The binder covered a largely β-stranded surface of its target, a UTRA domain protein. Two target strands offered their edges for backbone hydrogen bonding, with nonpolar side chains between them and charged residues around the rim. Every structure and binding outcome described here was predicted by computation, and none was measured.

Target sequence: MAELVGLPTRLHIGGHTSDTRVLGTSRRPATAAERAALEIAEGAEVFDVRRLRYADGVPLSVDTAYFPAELVPDLLEQPLGGSLYELCQVRYGLQADSSTETIEVVSANPREAEWLDVPHRRPLLAITRVTRNTDGRPFEFSYDLFRADRVRLTATMTSAVAQESRGVDGKVERVVSRLAAHRRPDDTLLA

The starting design was a minibinder of 64 residues: EARKIKLRIDIFFNEDDEDNNTLIFIITKTYDDGTKIQSDPLVIPVGGSITINLNPPLIIEYRE

Here is the predicted structure of the unmutated complex.
């Protein structure tokens, strides 16, 4: 539960300031990719919320989030500078239960470089996430671009592998990590 | 039976990359008995990706 709090709350716990600038919002028919990610019908609408996030006054990320409009009908009338997870839980009863993330390395385009105050073509960390409610329904599809030197990623996983001890030889186990130059990686969490 | 593993991914610029188009990922797994296993550095170029299925979701933490 505490690990599901939004970035502003985590920054505050760490003794850092956070600020958010809403770059834009819209309500529009979902694209095909958004429909596939959110499992919504052709013609269904999404809210598109784009935010520039800061930590200690320094740009940290450009976040783009898509929500099925039918699940969050008055979203754009709400304050959008805080935790969208908390907003979804409190106002709409949507609780982040599981997600699928893709972690990519991308080059900053000129606008992204300007927003993030980084050199042109700086490698950025891109995280694509589909988040599901406790009933399994997707309610958020996001694409977030981070300054790679300002973030660390953590997760808790459960393995069903036998309780055989870790090798004392210092081998590193990669639980679900794969890079393929010419294909989308398949990610398998071994239980 | 089932074991909890805390995963940590540290990300660095690759100072040996003159084209500035790679990142280095170092993955540390911490098991519930406190054992830590750290990967060799993973060099990931622009265009590279990793997909992870998680419950609960991946946490993004600010670092100086």
């Amino acid at each position: 539960m505490a690990e599901l709090v939004g970035l502003p709350t985590r920054l505050h716990i760490g003794g850092h300031t956070s600020d958010t600038r809403v770059l834009g919002t819209s309500r529009r028919p979902a694209t095909a990719a958004e429909r596939a990610a959110l499992e919504i019908a052709e013609g269904a609408e999404v809210f598109d919320v784009r935010r520039l996030r800061y930590a200690d006054g320094v740009p940290l990320s450009v976040d783009t989030a898509y929500f099925p409009a039918e699940l969050v009908p008055d979203l754009l009338e709400q304050p959008l500078g805080g935790s969208l997870y908390e907003l979804c839980q409190v106002r709409y009863g949507l609780q982040a239960d599981s997600s699928t993330e893709t972690i990519e390395v991308v080059s900053a385009n000129p606008r992204e470089a300007e927003w993030l105050d980084v050199p042109h073509r700086r490698p950025l960390l891109a995280i694509t996430r589909v988040t599901r409610n406790t009933d399994g329904r997707p309610f958020e599809f996001s694409y977030d671009l981070f300054r790679a030197d300002r973030v660390r990623l953590t997760a808790t996983m459960t393995s069903a592998v036998a309780q055989e001890s870790r090798g004392v030889d210092g081998k590193v186990e990669r639980v679900v990590s794969r890079l393929a130059a010419h294909r989308r990686p398949d990610d398998t969490l071994l239980a | 039976e089932a074991r909890k593993i805390k995963l940590r991914i540290d990300i660095f610029f690759n100072e040996d990359d003159e084209d500035n188009n790679t990142l280095i990922f170092i993955i540390t797994k911490t098991y519930d008995d406190g054992t830590k296993i750290q990967s060799d550095p993973l060099v990931i170029p622009v265009g590279g990706s990793i997909t992870i299925n998680l419950n609960p979701p991946l946490i993004i933490e600010y670092r100086e």

## Design 1: positions 37, 60 and 63

With Ile37Val, Ile60Leu and Arg63Pro in the binder, predicted affinity fell sharply. Ile37 had made no lasting contact, but Ile60, in the sixth strand, had rested against target Ile127, Phe146, Val151 and Leu153. Arg63 had formed a backbone hydrogen bond with target Arg150. Proline lacks an amide hydrogen and might have disrupted that pairing, but the edited binder could not be placed reliably, so the cause remained uncertain.

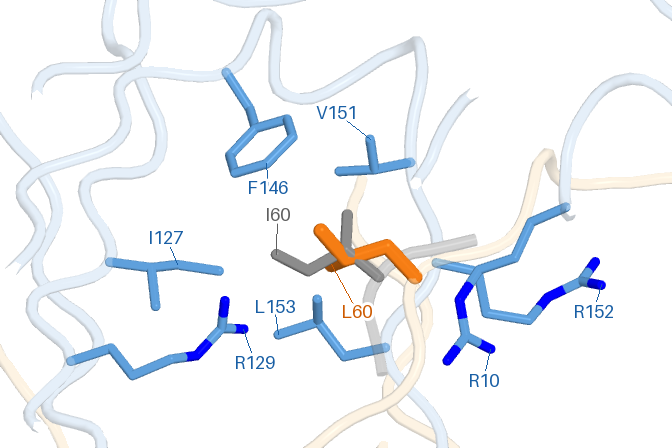
Ile60Leu near target Ile127, Phe146, Val151 and Leu153, with the old side chain gray, the new one orange and target residues blue. Throughout, dashed lines are the polar contacts of just the one model drawn; the discussion ignores those that don't recur across predictions.

## Design 2: positions 50, 60 and 61

Ile50Val, Ile60Ala and Glu61Asp gave a much poorer predicted binder than the start. Val50 and Asp61 kept their backbone hydrogen bonds, and Asp61 added a salt bridge to target Arg10. Ala60, however, reached only Phe146 of the target cluster that isoleucine had covered. Lost nonpolar packing was a likely cause, although that edit was not tested alone.

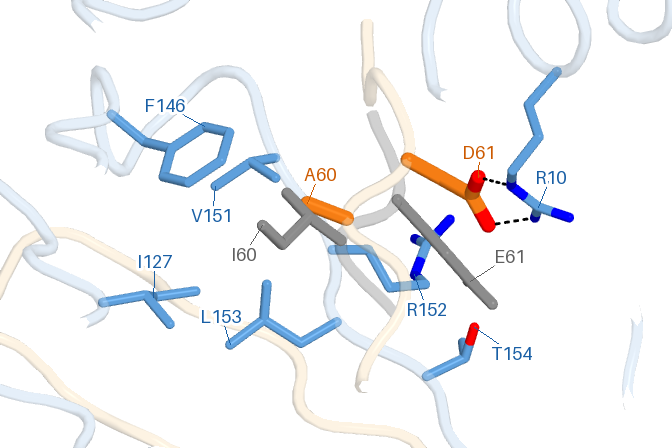
Ile60Ala and Glu61Asp near target Arg10, Phe146 and Arg152.

## Design 3: position 50

Ile50Leu was predicted to be harmless, but offered no gain and was not kept. Either residue in the binder's fifth strand hydrogen-bonded to the backbone of target Ile103, an interaction that need not depend on side-chain branching.

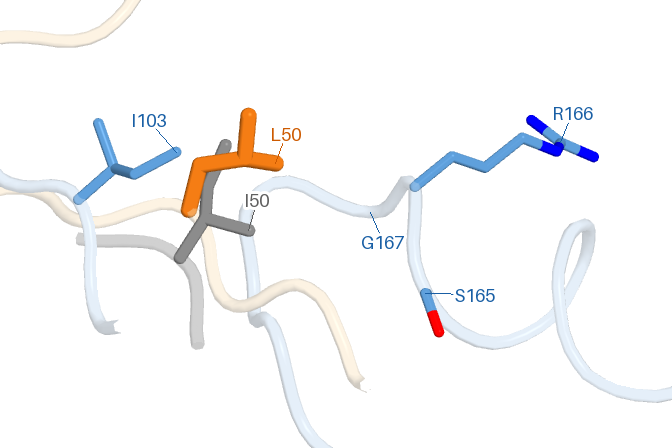
Ile50Leu near target Ile103 and Arg166, with the old binder overlaid on the new pose.

## Design 4: position 7

Leu7Gln lowered predicted affinity relative to the start. This first-strand position kept its backbone bond to target Ala155 but stopped packing against target Ala155 and Met157. A polar amide was probably a poor match for those nonpolar neighbors.

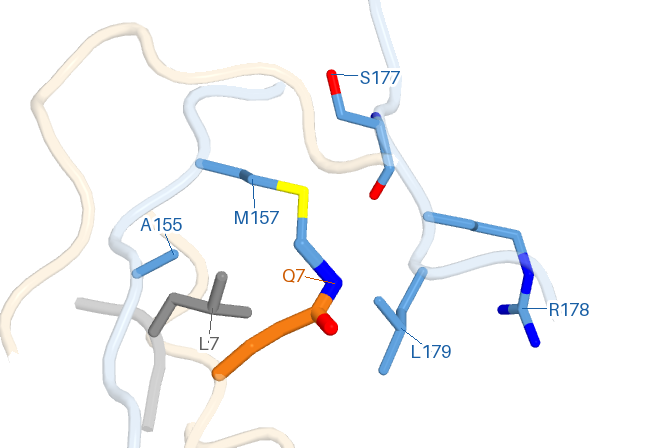
Leu7Gln beside target Ala155 and Met157.

## Design 5: positions 40, 44 and 58

Together, Asp40Pro, Ile44Asn and Leu58Ile were predicted to destabilize the starting complex. Position 40 had no persistent partner before or after. In the fourth strand, Ile44 had lain against target Val105 and Leu179, whereas Asn44 only grazed Val105. Ile58 preserved its loop's backbone hydrogen bonds but lost contact with target Ile103. Either loss of nonpolar contact could have contributed.

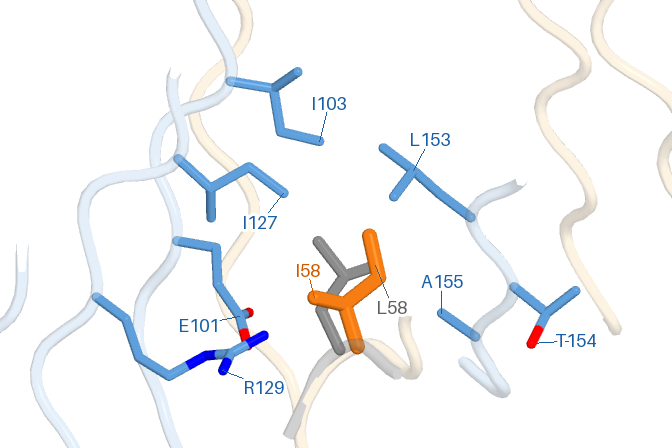
Leu58Ile among target Glu101, Ile103, Arg129 and Leu153.

## Design 6: position 4

Lys4Asp left predicted affinity about the same and was not retained. Lysine in this binder loop had brushed target Thr156 and Met157, while aspartate settled against Thr156. The tolerated reversal suggested that charge mattered little here.

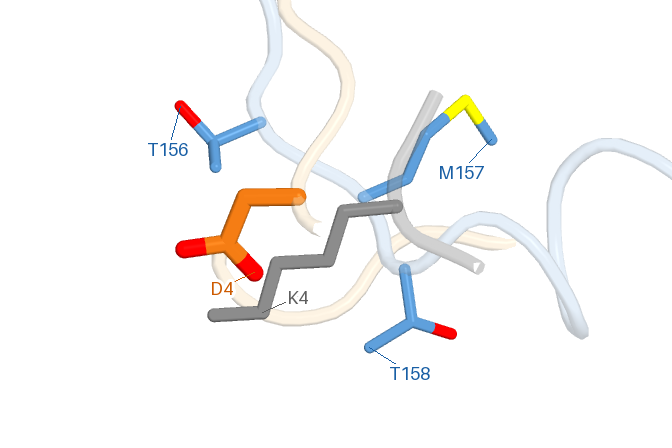
Lys4Asp beside target Thr156, Met157 and Thr158.

## Design 7: position 23

Leu23Phe was predicted to be very harmful to the starting design. Leu23, in the second strand, had nestled among target Val105, Pro123 and Ala148. Phenylalanine kept these partners and added target Leu124, but binder Phe25 lost target Leu125, and binder Asn20 lost target Pro123. The larger ring apparently gained contact at its neighbors' expense.

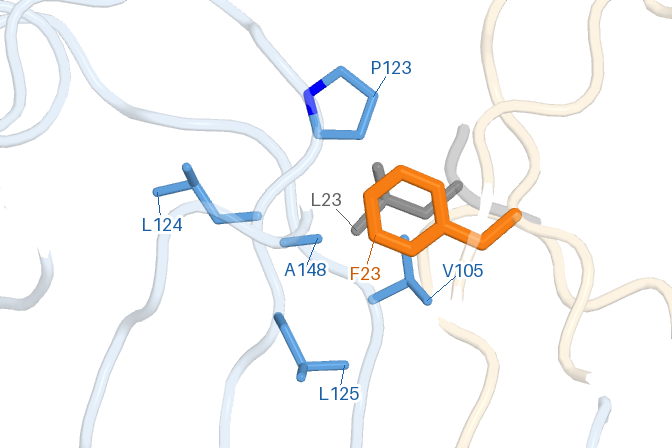
Leu23Phe among target Val105, Pro123, Leu124 and Ala148.

## Design 8: positions 10, 51 and 63

Asp10Glu, Thr51Met and Arg63Val were predicted to be harmless as a set, and the start remained the best design so far. Position 10 lost its salt bridge to target Arg152, while binder Glu61 gained one. Met51 gave up threonine's hydrogen bond to target Thr102, and Val63 preserved the backbone bond to target Arg150. The lost interactions were presumably minor or offset by the gains.

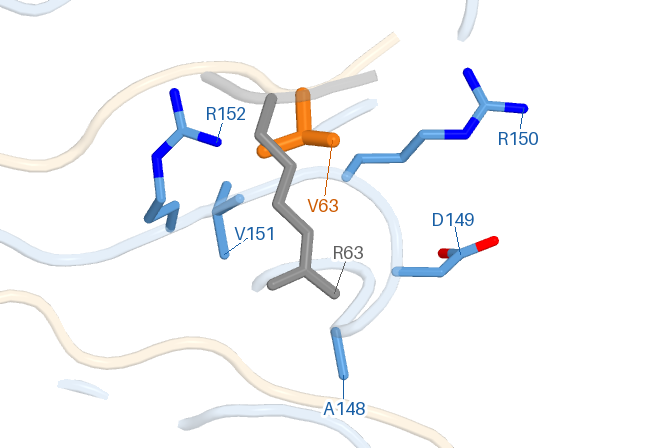
Arg63Val beside target Arg150, Val151 and Arg152.

## Design 9: position 52

With Ile52Leu, predicted affinity rose, and this became the best design so far. Both residues paired the fifth strand with the backbone of target Glu101. Elsewhere, binder Ala2 met target Thr158 and binder Glu61 formed a salt bridge with target Arg152, while other polar contacts disappeared. The same gains had appeared in design 8 without benefit, so the contacts did not readily explain the improvement. Leu52 was carried forward.

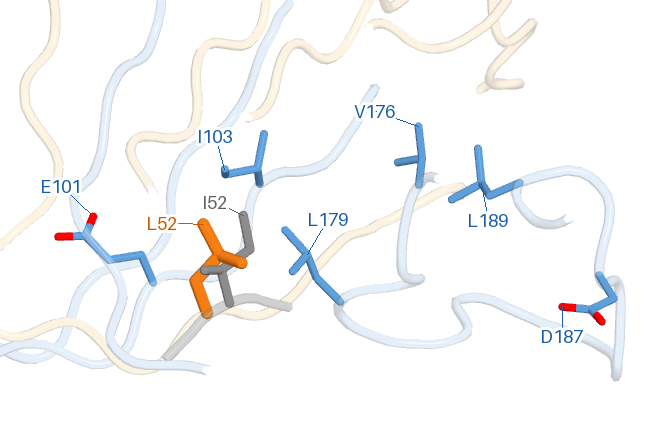
Ile52Leu near target Glu101, Ile103, Val176 and Leu179.

## Design 10: positions 25, 53 and 54

Adding Phe25Met, Asn53Pro and Leu54Met to the Leu52 design was predicted to destabilize the complex severely. Phe25, in the second strand, had covered target Ile103, Val105 and Leu125, but methionine only skimmed the latter two. Pro53 lost asparagine's hydrogen bond to target Thr100. Met54 held none of leucine's contacts, including the backbone bond to target Ser99. The binder also shifted, and with both packing and strand pairing disturbed, no single edit could be blamed.

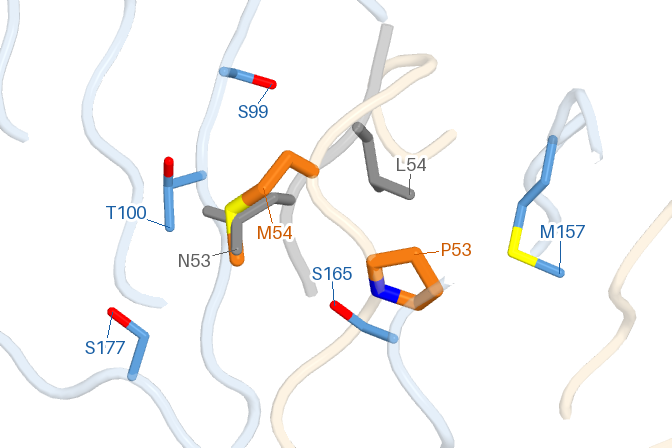
Leu54Met and Asn53Pro near target Ser99, Thr100 and Met157, with the old binder overlaid on the new pose.

## Design 11: positions 20, 22 and 51

Predicted affinity was lower with Asn20Gly, Thr22Ser and Thr51Ile than in the best design so far. Glycine loosened a binder loop's contact with target Pro123, which position 22 scarcely reached in either form. Ile51 leaned on target Thr102 but had no hydroxyl to hydrogen-bond with it. Design 8 had tolerated losing that bond, so the flexible glycine was a plausible, unproven contributor.

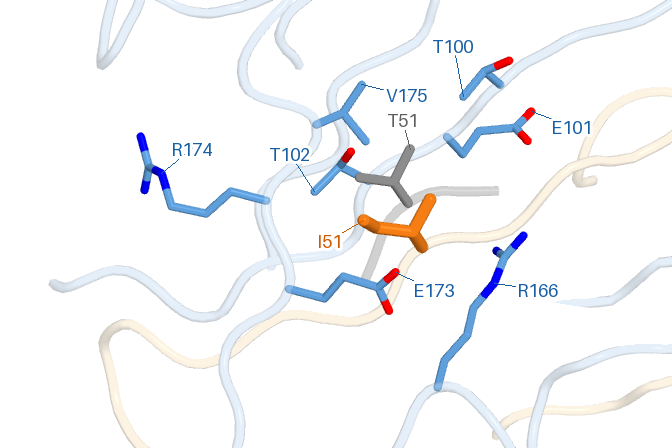
Thr51Ile near target Thr100, Glu101 and Thr102.

## Design 12: position 23

Leu23Ala produced a far poorer predicted binder than the Leu52 design. Alanine retained target Val105 but could not reach target Pro123 or Ala148, which binder Phe13 contacted instead. As in design 7, binder Phe25 lost target Leu125 and binder Asn20 lost target Pro123. Similar losses from a larger and a smaller side chain suggested a site closely matched to leucine.

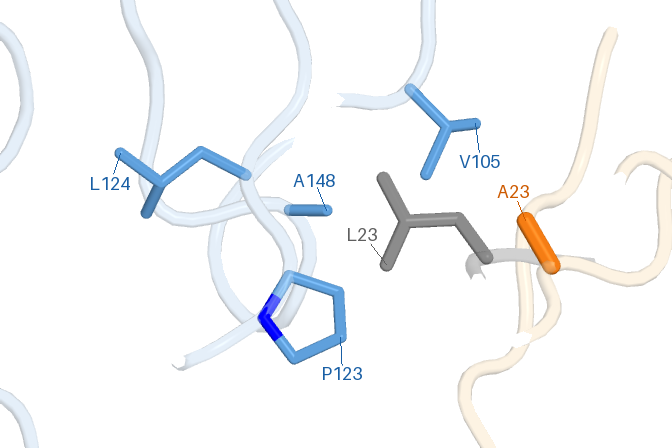
Leu23Ala near target Val105, Pro123 and Ala148.

## Design 13: position 44

Ile44Leu made little difference to predicted affinity, and the best design so far stood. Both side chains rested on target Val105, which seemed to accept either nonpolar shape.

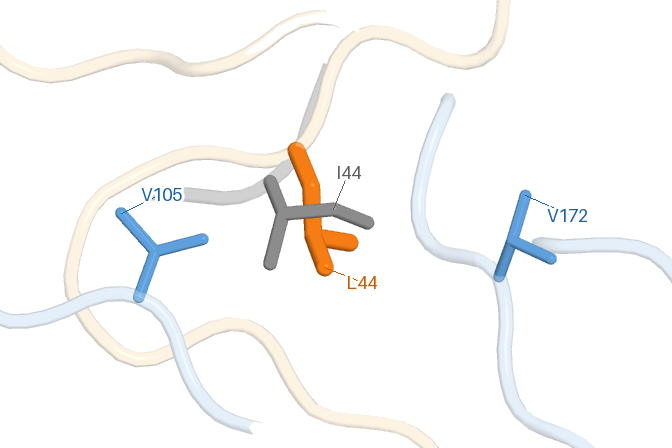
Ile44Leu near target Val105 and Val172.

## Design 14: positions 2, 23 and 54

After Ala2Ile, Leu23Phe and Leu54Thr, predicted affinity fell far below that of the Leu52 design. Ile2 made only glancing contact around target Thr158, where alanine had packed. Thr54 kept leucine's partners and added hydrogen bonds to target Ser99 and Glu101. Phe23 again reached target Leu124 while binder Asn20 lost target Pro123. Given design 7, Leu23Phe could have accounted for the fall, leaving the other edits' effects unresolved.

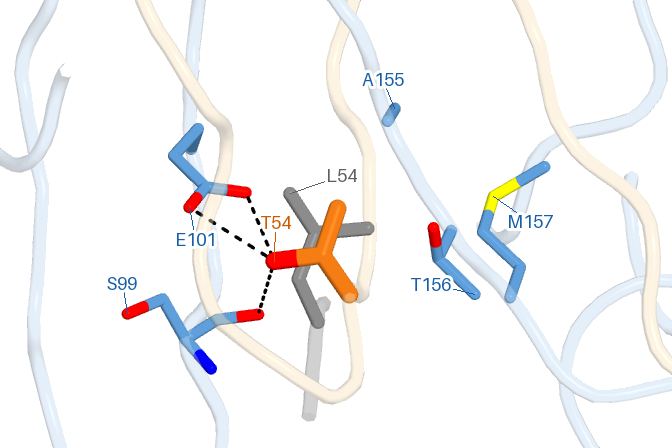
Leu54Thr near target Ser99, Glu101 and Ala155, with the old binder overlaid on the new pose.

## Design 15: position 25

Phe25Ile was predicted to be highly harmful to the best design so far. The aromatic ring had spanned target Ile103, Val105 and Leu125, whereas isoleucine found no stable partner on the target. Nonpolar character alone appeared insufficient, probably because the shorter, β-branched side chain lacked the ring's reach.

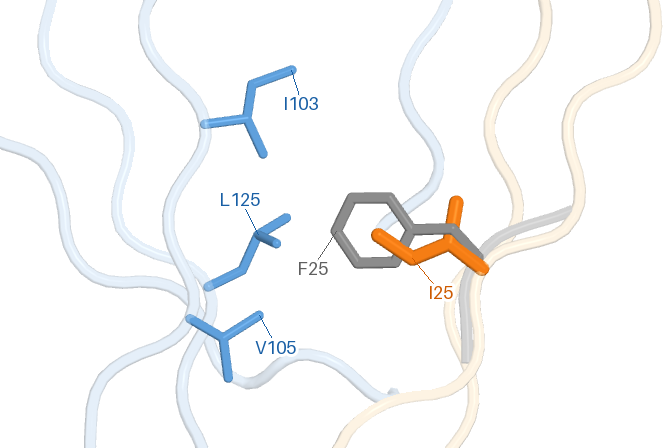
Phe25Ile near target Ile103, Val105 and Leu125.

## Design 16: positions 44, 49 and 59

Ile44Phe, Ser49Lys and Ile59Glu were together predicted to stabilize the complex relative to the Leu52 design, and all were kept. Phe44 retained target Val105 and extended to target Val168 and Val172. Lys49 kept serine's contact with target Glu104, added target Thr102 and formed a backbone bond with target Arg166, despite their like charges. Glu59 preserved the backbone bond to target Thr154 but no longer lay against target Arg10.

Binder Ser39 and Leu42 also gained contacts on the target helix bearing Lys171, Val172 and Val175. Broader nonpolar coverage and a lysine near an acidic residue may both have helped, but no edit was isolated.

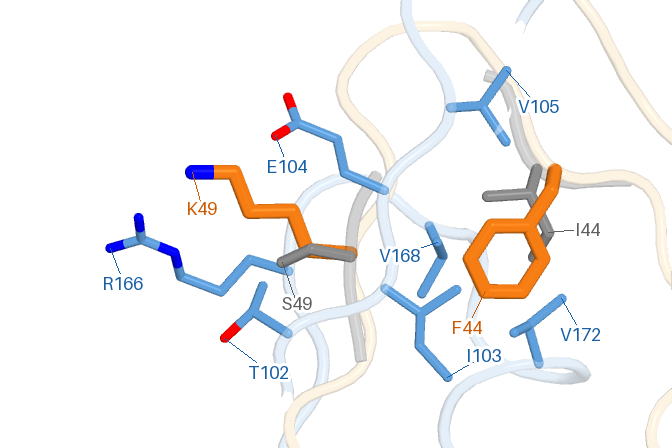
Ser49Lys and Ile44Phe near target Glu104, Val105, Arg166, Val168 and Val172.

## The resulting binder

Design 16 was the best overall. It carried Ile44Phe, Ser49Lys, Ile52Leu and Ile59Glu, its interface was modelled with confidence, and its predicted affinity was far higher than that of the start.

Final sequence: EARKIKLRIDIFFNEDDEDNNTLIFIITKTYDDGTKIQSDPLVFPVGGKITLNLNPPLEIEYRE

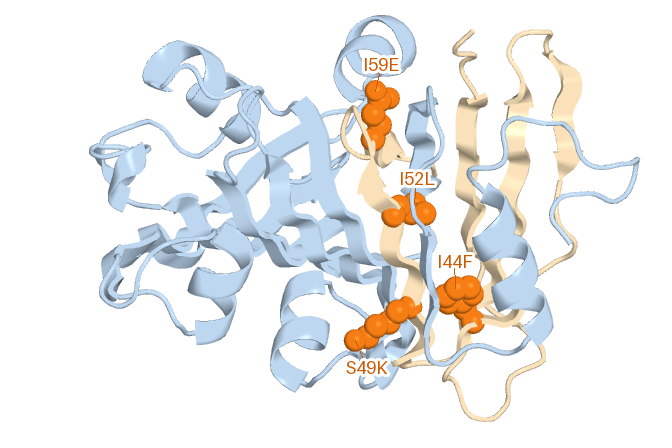
The whole final complex, with the target pale blue, the binder pale orange and side chains that differ from the start as orange spheres.

The predictions favored a binder that paired its backbone with both target edges: the fifth strand along target Ser99 to Val105, and the first and sixth along target Arg152 to Met157. Between those edges, they favored well-fitted nonpolar side chains. The clearest cases in the binder were leucine at 23 and phenylalanine at 25, followed by leucine at 7 and 52. Combined edits gave less direct support to isoleucine at 60, leucine at 54, and the set of Phe44, Lys49 and Glu59. Binder position 4 tolerated a charge reversal, and position 50 accepted leucine.

The predictions argued against enlarging or shrinking binder Leu23, replacing the ring of Phe25, or making Leu7 polar. More tentatively, they disfavored a small residue at 60, a polar one at 44, and proline at 53 or 63, where the binder ran alongside the target's backbone.